Reading substitutions in an antibody against a MarR-type protein

The target is an HTH MarR-type domain-containing protein from Erythrobacter: MLRLWIELLGRSNAIKKDLDARLRSEFGQSLSRFDLLSALHRVGPDGLRASELSQFLLVTDGATSQLTPPLIREGLVEREPCPNDRRSVLFRLTPQGSALFERMADRHREWVCERFEGFSEDEVGVLLALARRIEAPLSRQARERAAA

The starting binder is an antibody Fv, numbered sequentially along each chain: VH: QVQLQESGPGLVKPSETLSLTCTVSGGEIDFFHELYGWIRQPPGKGLEWIGSILLRVRLTYNPSLKSRVTISVDTSKNQFSLKMNSMTAADTAVYYCARTGPLSSEDSGQHYRNPFAYWGQGTLVTVSS VL: QSALTQPPSVSGAPGQRVAISCTGSSANGGYGGYVHWYQQLPRTAPKLLIYGNTDRPSGVPDRFSGSQSGTSASLVITGLQPEDEADYFCQSYDRSLFRRVFGTGTKVTVL

The two are predicted to dock like this:
């Protein structure tokens, strides 16, 4: 159990570093910025509040608050007031942000697929099924708090 | 693969409350990352969005219906529900539940723009006059 | 008032091209203004046909295409087939009212 955890953590971190380097090289974007744009793209026009975005990404509110101002300044993300709560704001992708994300997502998918080129379809299927059986208590707690 | 199924009474008396349930089954069920909604269609007419839920708790409603509508989710039963008060003959329609993507079993969901990718078969609700 | 106007009907012979417009304030390309298209065969639930203005889900034939320009979106069917006879709805997001809105619907008739 512990050896499996250490191996998964090491492999995941190595993959993240590689994706971050490639995104920076081809698009000038960090993996963190890509992940934020991905979250906003997934929810579309409803947008996300800052705390919802942090929950979606499984990061701190501090990390989110560091990422959003430069994305807004660059015209990739916009903010607007919530309709029923004047102290809350919503973040959304701009058309420019959505277009950039889609180009990055195409390349990101290719790079992820490269990592599995040596695997058979059966091996990928088994790995996916086993991964889906993993349930982190923290992730469950986060989902349960959001449902309350 | 995700499937949605509406259930509830097909007949409602005027002024009463409609209560419908959508049961979600198959695939990975994700009330947090996917948007779940209710849409209705009067016979021979167009589609009207009633409301949606995201993040299990974030509700949005059609402003024209907002005063009469409540949407809720029960994650322990993999269900989300619609209640609509003060029903009239004008509310006679087929009621659909629907959910956003992923658009295929191979799609991670990171590449869609929030369309209603999955629909229930619909249930006709008649308000007797 | 409906924010998305479609022609009530269009028709064409098999093999012809038909186009369906979707016009309104949400179709002006505003933020979150992506237009989706649904096909509804008689007595069935709507089925996603085009999303994000132009993209086709897997399994949708390439004779269906979408586009967006200015305040309008368009669905084009080339090589019209008898099985394309259905109702077609556009759908977008009205940012001013924070609501999803469907178009008025278009019946496609194959002659």
């Amino acid at each position: 159990m512990l050896r499996l955890w250490i191996e998964l953590l090491g492999r995941s971190n190595a993959i993240k570093k590689d994706l971050d380097a490639r995104l920076r090289s081809e698009f000038g974007q960090s993996l963190s910025r890509f992940d934020l744009l991905s979250a906003l793209h997934r929810v579309g026009p409803d947008g996300l509040r800052a705390s919802e975005l942090s929950q979606f990404l499984l990061v701190t509110d501090g990390a989110t608050s560091q990422l959003t101002p430069p994305l807004i300044r660059e015209g990739l993300v916009e903010r607007e007031p919530c309709p029923n709560d004047r102290r809350s704001v919503l973040f959304r992708l701009t058309p420019q942000g959505s277009a950039l994300f889609e180009r990055m997502a195409d390349r990101h998918r290719e790079w992820v697929c490269e990592r599995f080129e040596g695997f058979s379809e059966d091996e990928v299927g088994v790995l996916l099924a086993l991964a889906r059986r993993i349930e982190a208590p923290l992730s469950r707690q986060a989902r349960e708090r959001a449902a309350a | 693969q995700v499937q949605l199924q509406e259930s509830g009474p097909g007949l409602v008396k005027p002024s009463e409350t409609l209560s419908l349930t959508c049961t979600v089954s198959g695939g990975e069920i994700d009330f947090f990352h996917e948007l779940y909604g209710w849409i209705r269609q009067p016979p021979g007419k167009g589609l009207e969005w009633i409301g949606s839920i995201l993040l299990r708790v974030r509700l949005t409603y059609n402003p024209s219906l907002k005063s009469r509508v409540t949407i809720s989710v029960d994650t322990s039963k993999n269900q989300f529900s619609l209640k609509m008060n003060s029903m009239t003959a004008a509310d006679t329609a087929v009621y659909y539940c629907a959910r956003t993507g992923p658009l295929s079993s191979e799609d991670s969901g990171q590449h869609y723009r929030n369309p209603f990718a999955y629909w229930g078969q619909g249930t006709l609700v008649t308000v007797s006059s | 008032q409906s924010a998305l106007t479609q022609p009530p009907s269009v028709s064409g012979a098999p093999g012809q091209r038909v186009a369906i417009s979707c016009t309104g304030s949400s179709a002006n390309g505003g933020y979150g203004g992506y237009v989706h298209w649904y096909q509804q065969l008689p007595r069935t639930a709507p089925k996603l046909l085009i999303y994000g203005n132009t993209d086709r889900p897997s399994g949708v034939p390439d004779r269906f295409s979408g586009s967006q320009s200015g305040t309008s979106a368009s669905l084009v069917i080339t090589g019209l087939q008898p099985e394309d006879e259905a109702d077609y709805f556009c759908q977008s997001y009205d940012r001013s009212l924070f609501r999803r809105v469907f178009g008025t619907g278009t019946k496609v008739t194959v002659l």

The site spans the target's helical residues His41 to Val43, the following loop, and Glu52, Phe56 and Glu102, plus a strand surface around Glu78, Glu80 and Leu90. All structures and outcomes here are computed, not measured. Each mutant is built on, and compared with, the current lead.

Should you prioritize heavy-chain valine 57 to isoleucine with glutamine 110 to tyrosine? Yes, predicted binding rises. In CDR-H2, Val57 has no steady contact, whereas the longer isoleucine reaches target Glu52, Gln55 and Phe56. In CDR-H3, Gln110 offers a backbone hydrogen bond to target His41, while tyrosine packs against Phe101, Ala105 and Arg109 and hydrogen-bonds to His108. Both plausibly bury more surface, and both carry forward in the current lead.

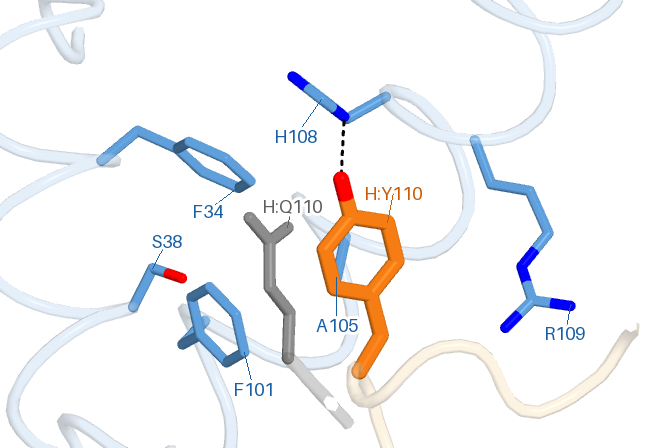
Heavy-chain glutamine 110 (gray, old) to tyrosine (orange, new), with target Phe101, Ala105, His108 and Arg109 (blue). These views use one predicted model apiece and draw its polar contacts as dashes; the description keeps to bonds found in a majority of the models.

Is heavy-chain tyrosine 112 to serine with light-chain tyrosine 93 to phenylalanine a neutral change? No, it is predicted to be detrimental. Ser112 hydrogen-bonds to target His41, which the tyrosine only grazes, and Phe93 in CDR-L3 still rests on target Pro45. The cost may be indirect, since contacts elsewhere with target Asp46, Glu80 and Asp106 disappear.

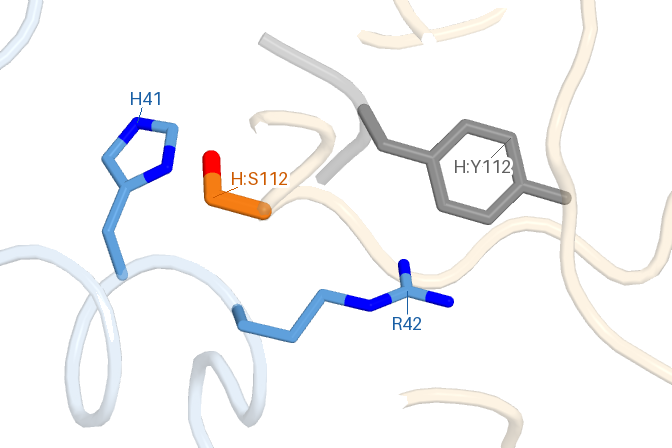
Heavy-chain tyrosine 112 to serine near target His41 and Arg42, with the old binder overlaid on the new pose.

Do heavy-chain arginine 113 to asparagine, asparagine 114 to proline and light-chain arginine 95 to histidine together affect binding? They seem to: modelled binding weakens sharply, with no reliable pose. In the current lead, Arg113 pairs with target Glu102, Asn114 hydrogen-bonds to the backbone of Arg42 and Gly44, and Arg95 pairs with Glu78 and Glu80. Lost charge pairing or a proline-constrained loop could be responsible.

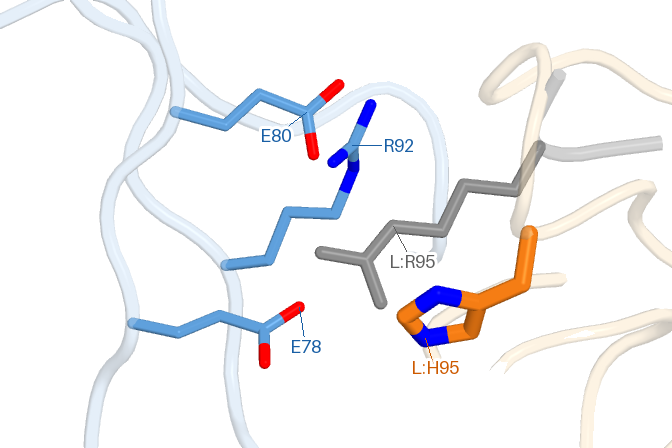
Light-chain arginine 95 to histidine, overlaid on the earlier pose, near target Glu78, Glu80 and Arg92.

Does heavy-chain arginine 58 to valine with light-chain tyrosine 31 to leucine deserve priority? No, predicted binding falls steeply, and the placement becomes uncertain. Arg58 hydrogen-bonds to the target backbone at Asp46 and Gly47 and forms a salt bridge with Glu52, which a short hydrocarbon side chain cannot do. Tyr31 in CDR-L1 packs against target Gly44 and Leu93, so its replacement may also contribute.

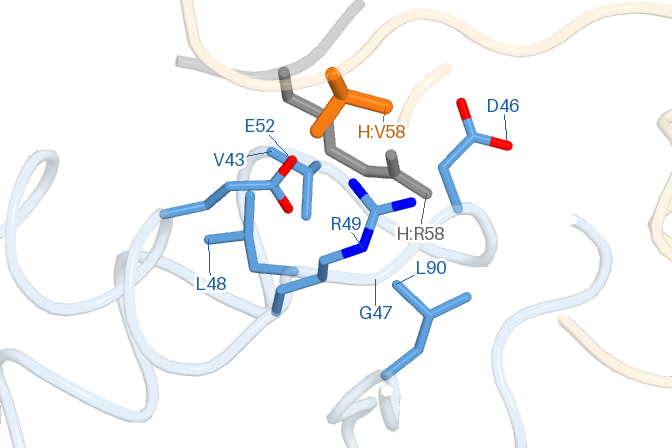
Heavy-chain arginine 58 to valine near target Asp46, Gly47, Arg49 and Glu52.

Is binding indifferent to heavy-chain glycine 109 to aspartate with light-chain tyrosine 93 to methionine? No, the pair is computed to be very harmful and yields no dependable pose. Gly109 only brushes target His41 and Arg42, but its flexibility may help shape CDR-H3. Methionine also takes away the flat ring that lies against target Pro45.

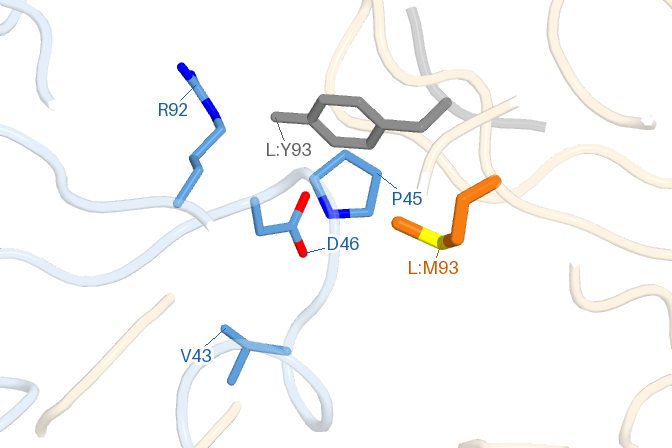
Light-chain tyrosine 93 to methionine near target Pro45 and Asp46.

Does heavy-chain glutamate 34 to aspartate with arginine 56 to asparagine affect binding? It doesn't appear to in the prediction, and the current lead stays. The shorter Asp34 in CDR-H1 loses the salt bridge to target Arg42, while Asn56 removes a positive charge from beside target Arg143. These effects may cancel, perhaps helped by new hydrogen bonds from light-chain Tyr31 to the target backbone.

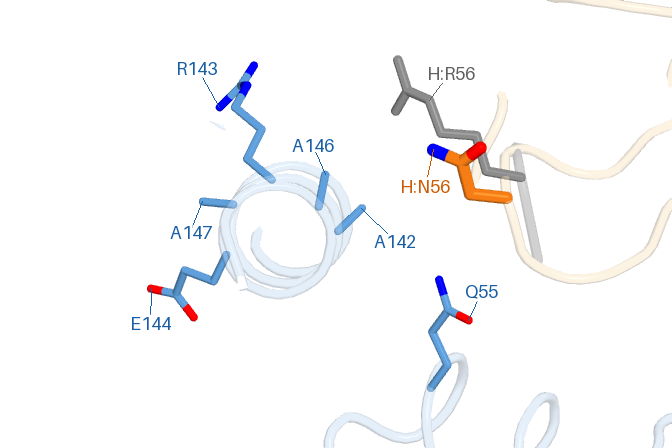
Heavy-chain arginine 56 to asparagine near target Ala142 and Arg143.

Would you prioritize heavy-chain tyrosine 110 to aspartate with asparagine 114 to phenylalanine? No, expected binding drops greatly, and no convincing complex emerges. Aspartate puts a small charged group where a ring covers target Phe101 and Ala105. Phenylalanine's side chain cannot reproduce Asn114's hydrogen bonds to the target backbone. Either could explain the drop.

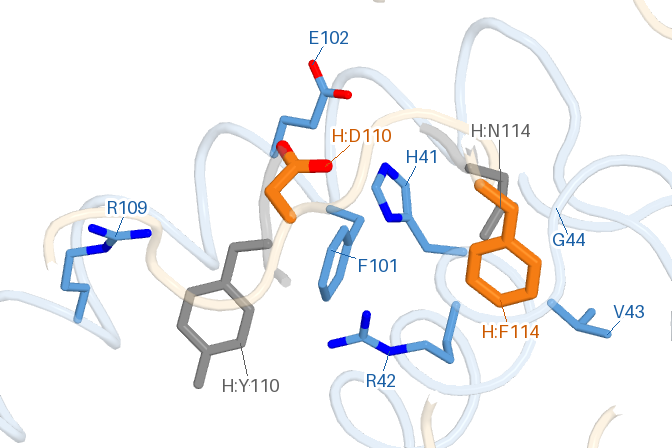
Heavy-chain tyrosine 110 to aspartate and asparagine 114 to phenylalanine, overlaid on the earlier pose, near target Arg42, Gly44, Phe101 and Arg109.

Is the heavy-chain combination of phenylalanine 31 to serine, glutamate 34 to aspartate and glutamate 106 to aspartate neutral? No, predicted binding suffers. Position 31 has no steady contact either way, and position 106 stays at the fringe of target Arg109. Asp34 again loses the bridge to target Arg42, this time with Arg56 still present, but the contacts do not single out a cause.

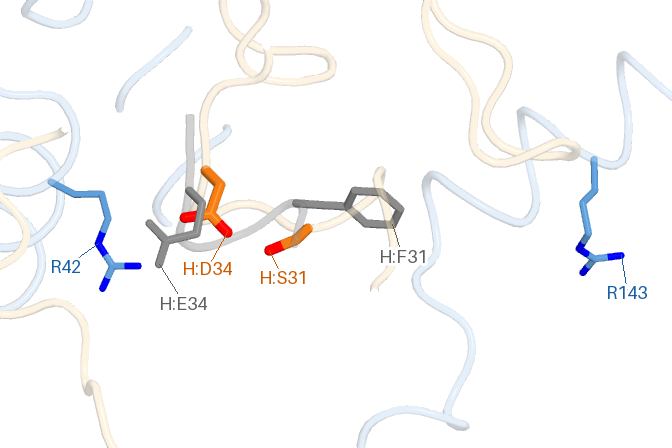
Heavy-chain phenylalanine 31 to serine and glutamate 34 to aspartate, with target Arg42 and Arg143.

Does heavy-chain aspartate 107 to asparagine with light-chain tyrosine 34 to proline alter binding? Apparently so: it is modelled as much weaker, with no trustworthy pose. Asp107 only skims target Arg109, and Tyr34 skims Ser98 and Glu102, so direct contacts explain little. Proline may distort CDR-L1, or the lost negative charge may matter near the arginine.

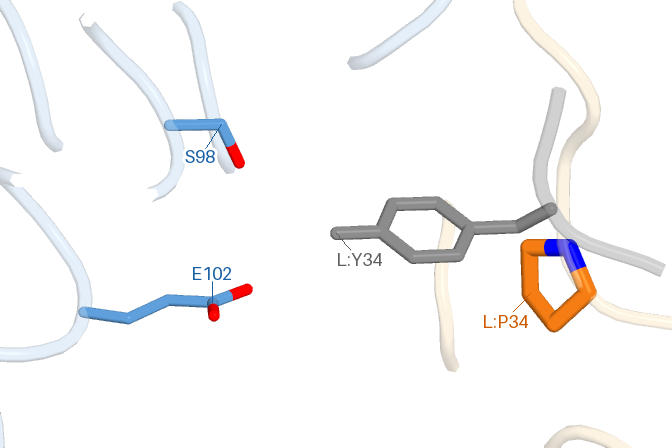
Light-chain tyrosine 34 to proline near target Ser98 and Glu102.

Should heavy-chain glutamate 28 to serine, arginine 113 to leucine and light-chain glycine 33 to lysine be a priority? Yes, computed binding rises, and all three carry forward in the current lead. The pose shifts. Leu113 gives up arginine's salt bridge to target Glu102, packs against Arg42, Val43 and Phe56, and makes a backbone-to-backbone hydrogen bond with Arg42. Lys33, where glycine has no steady contact, now pairs with Glu102. Ser28 loses a marginal contact with target Arg132. The gain plausibly comes from covering a hydrophobic patch while keeping Glu102 paired, though no substitution is tested alone.

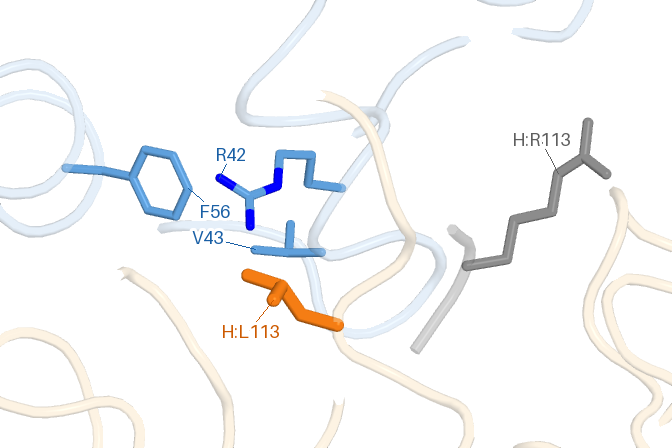
Heavy-chain arginine 113 to leucine near target Arg42, Val43 and Phe56, with the old binder overlaid on the new pose.

Is heavy-chain histidine 111 to proline with light-chain tyrosine 93 to phenylalanine neutral? No, the prediction is unfavorable. His111 hydrogen-bonds to target Arg42 through both backbone and side chain, whereas proline, lacking a backbone NH and a polar side chain, hardly touches it. Phe93 keeps the packing on target Pro45 and Asp46, making proline the likelier cause.

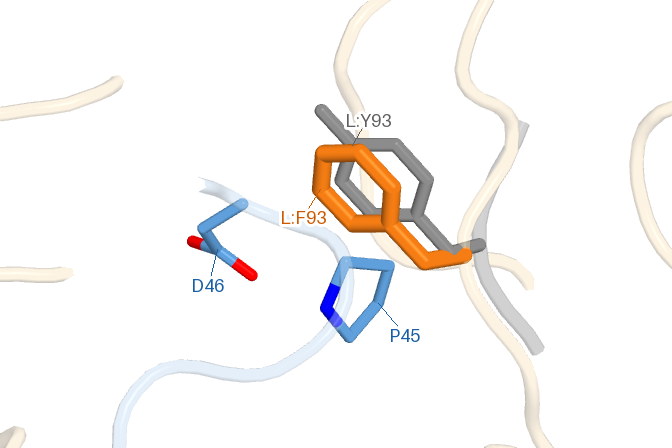
Light-chain tyrosine 93 to phenylalanine beside target Pro45 and Asp46.

Do heavy-chain phenylalanine 31 to valine, phenylalanine 32 to tyrosine and glutamate 106 to tyrosine influence binding? They seem to: predicted binding weakens greatly. Val31 loses the ring's packing on target Glu135 and Ala136, and position 32 moves from target Arg132 to Leu58. Tyr106 trades a backbone hydrogen bond to target Arg109 for contacts with Cys113, Phe116 and Glu121. The shifted pose also breaks heavy-chain His111's bonds to Arg42, so the new contacts seem to displace better ones.

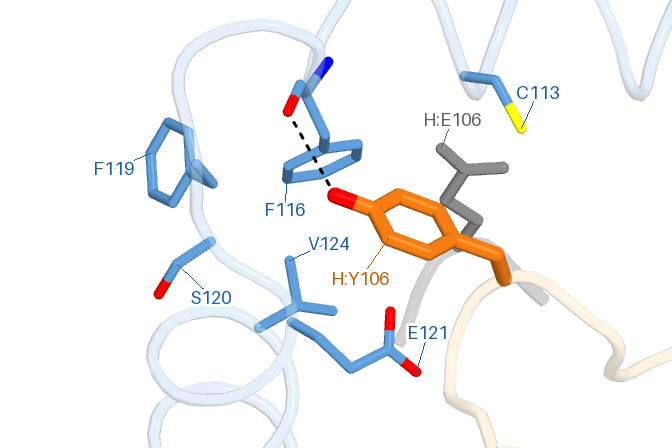
Heavy-chain glutamate 106 to tyrosine near target Cys113, Phe116 and Glu121, with the old binder overlaid on the new pose.

Is heavy-chain alanine 117 to glycine with light-chain tyrosine 93 to phenylalanine worth prioritizing? Not particularly: expected binding is about the same, and the current lead stays. Position 117 has no steady target contact either way, and Phe93 preserves the packing on target Pro45 and Asp46. This suggests the tyrosine's hydroxyl is dispensable here.

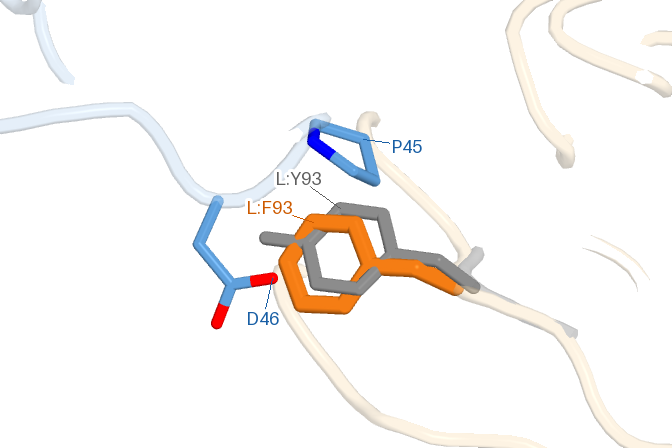
Light-chain tyrosine 93 to phenylalanine with target Pro45 and Asp46.

Are heavy-chain phenylalanine 31 to serine, tyrosine 112 to serine and light-chain tyrosine 93 to phenylalanine neutral together? No, they lower modelled binding. Ser31 loses target Glu135 and Ala136, and Ser112 hardly reaches target His41, against which the tyrosine packs. Phe93 keeps its contacts, so the two lost heavy-chain rings are the likelier explanation.

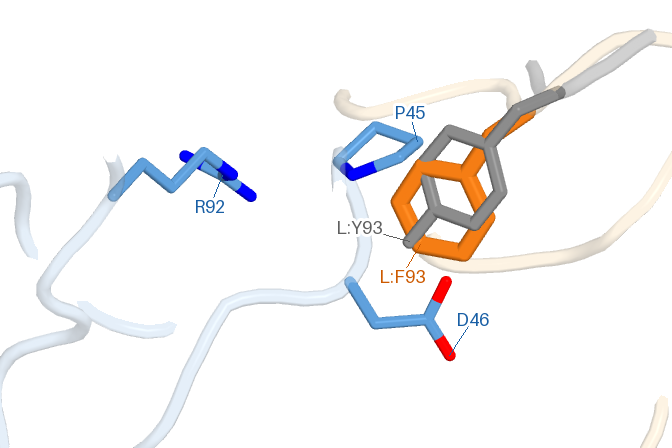
Light-chain tyrosine 93 to phenylalanine near target Pro45, Asp46 and Arg92.

Does heavy-chain tyrosine 112 to serine with asparagine 114 to aspartate change binding? It seems to: predicted binding is far weaker. Ser112 swaps packing on target His41 for a hydrogen bond to its backbone. Asp114 forms a salt bridge with target Arg42, where asparagine only grazes Pro45 and Asp46. However, the pose shifts, and heavy-chain Glu106 and Tyr110 lose their contacts with target Arg109, which may outweigh the new bonds.

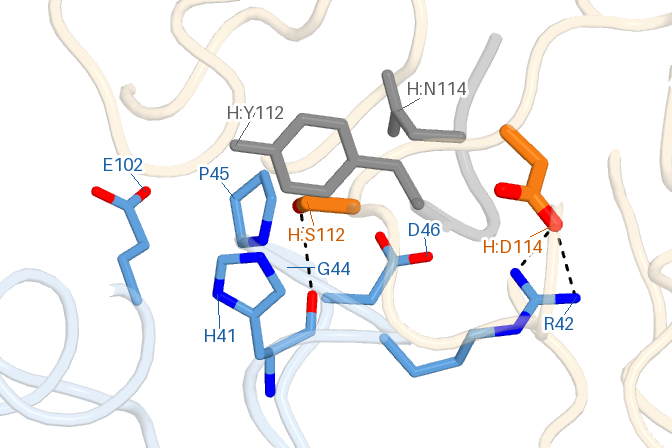
Heavy-chain tyrosine 112 to serine and asparagine 114 to aspartate near target His41, Arg42, Pro45 and Asp46.

Should you prioritize light-chain tyrosine 34 to histidine with tyrosine 93 to phenylalanine? No, computed binding falls heavily. In the current lead, Tyr34 packs on target Gly44 and Pro45, and Tyr93 on Pro45 and Asp46. In the shifted pose, neither replacement holds a steady contact. Since Phe93 is tolerated in another mutant, the smaller, more polar His34 is the stronger suspect.

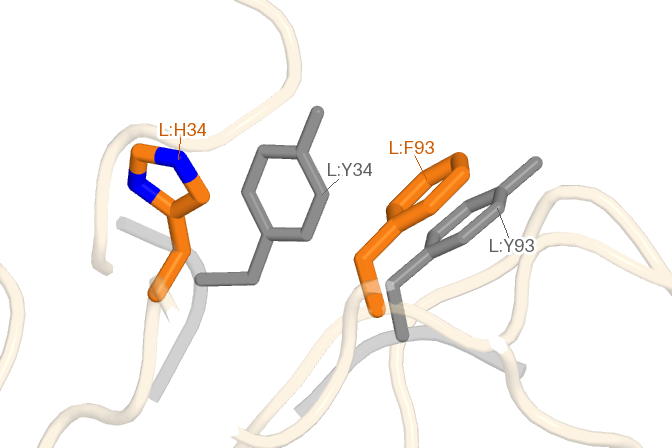
Light-chain tyrosine 34 to histidine and tyrosine 93 to phenylalanine, with the old binder overlaid on the new pose and no target residue close enough to draw.

The best design overall carries heavy-chain Ser28, Ile57, Tyr110 and Leu113 with light-chain Lys33. It is predicted to bind far better than the start, with a confidently modelled interface: VH: QVQLQESGPGLVKPSETLSLTCTVSGGSIDFFHELYGWIRQPPGKGLEWIGSILLRIRLTYNPSLKSRVTISVDTSKNQFSLKMNSMTAADTAVYYCARTGPLSSEDSGYHYLNPFAYWGQGTLVTVSS VL: QSALTQPPSVSGAPGQRVAISCTGSSANGGYGKYVHWYQQLPRTAPKLLIYGNTDRPSGVPDRFSGSQSGTSASLVITGLQPEDEADYFCQSYDRSLFRRVFGTGTKVTVL

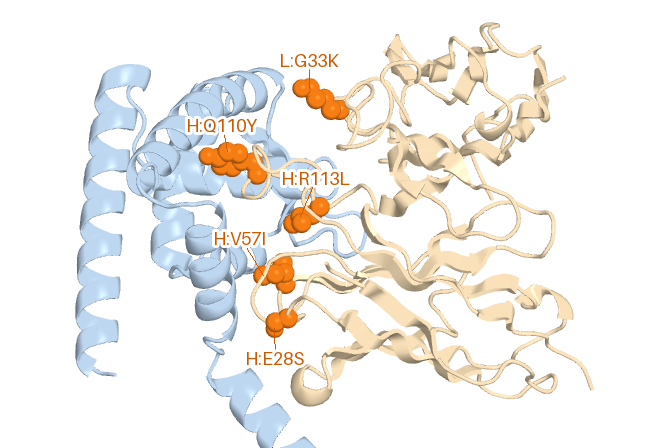
The final complex, with the target pale blue, the binder pale orange and side chains that differ from the start as orange spheres.

The predictions favor hydrophobic cover for target Val43 and Phe56, supplied by heavy-chain Leu113 and, at Phe56, Ile57. They favor a large aromatic at heavy-chain 110 against target Phe101, Ala105, His108 and Arg109. Rings also appear to suit heavy-chain 31 near target Ala136, heavy-chain 112 on His41, and light-chain 34 and 93 around Pro45. Heavy-chain His111 supplies hydrogen bonds to target Arg42.

The target's acidic residues are best met by positive side chains in these models: heavy-chain Arg58 at Glu52, and light-chain Lys33 at Glu102, Arg95 at Glu78 and Glu80, and Arg100 at Asp46. Although the evidence comes from combined substitutions, the predictions argue against shrinking the contacting rings, removing charge partners without replacement, placing proline in the contacting loops, or adding contacts that pull CDR-H3 away from target Arg42 and Arg109.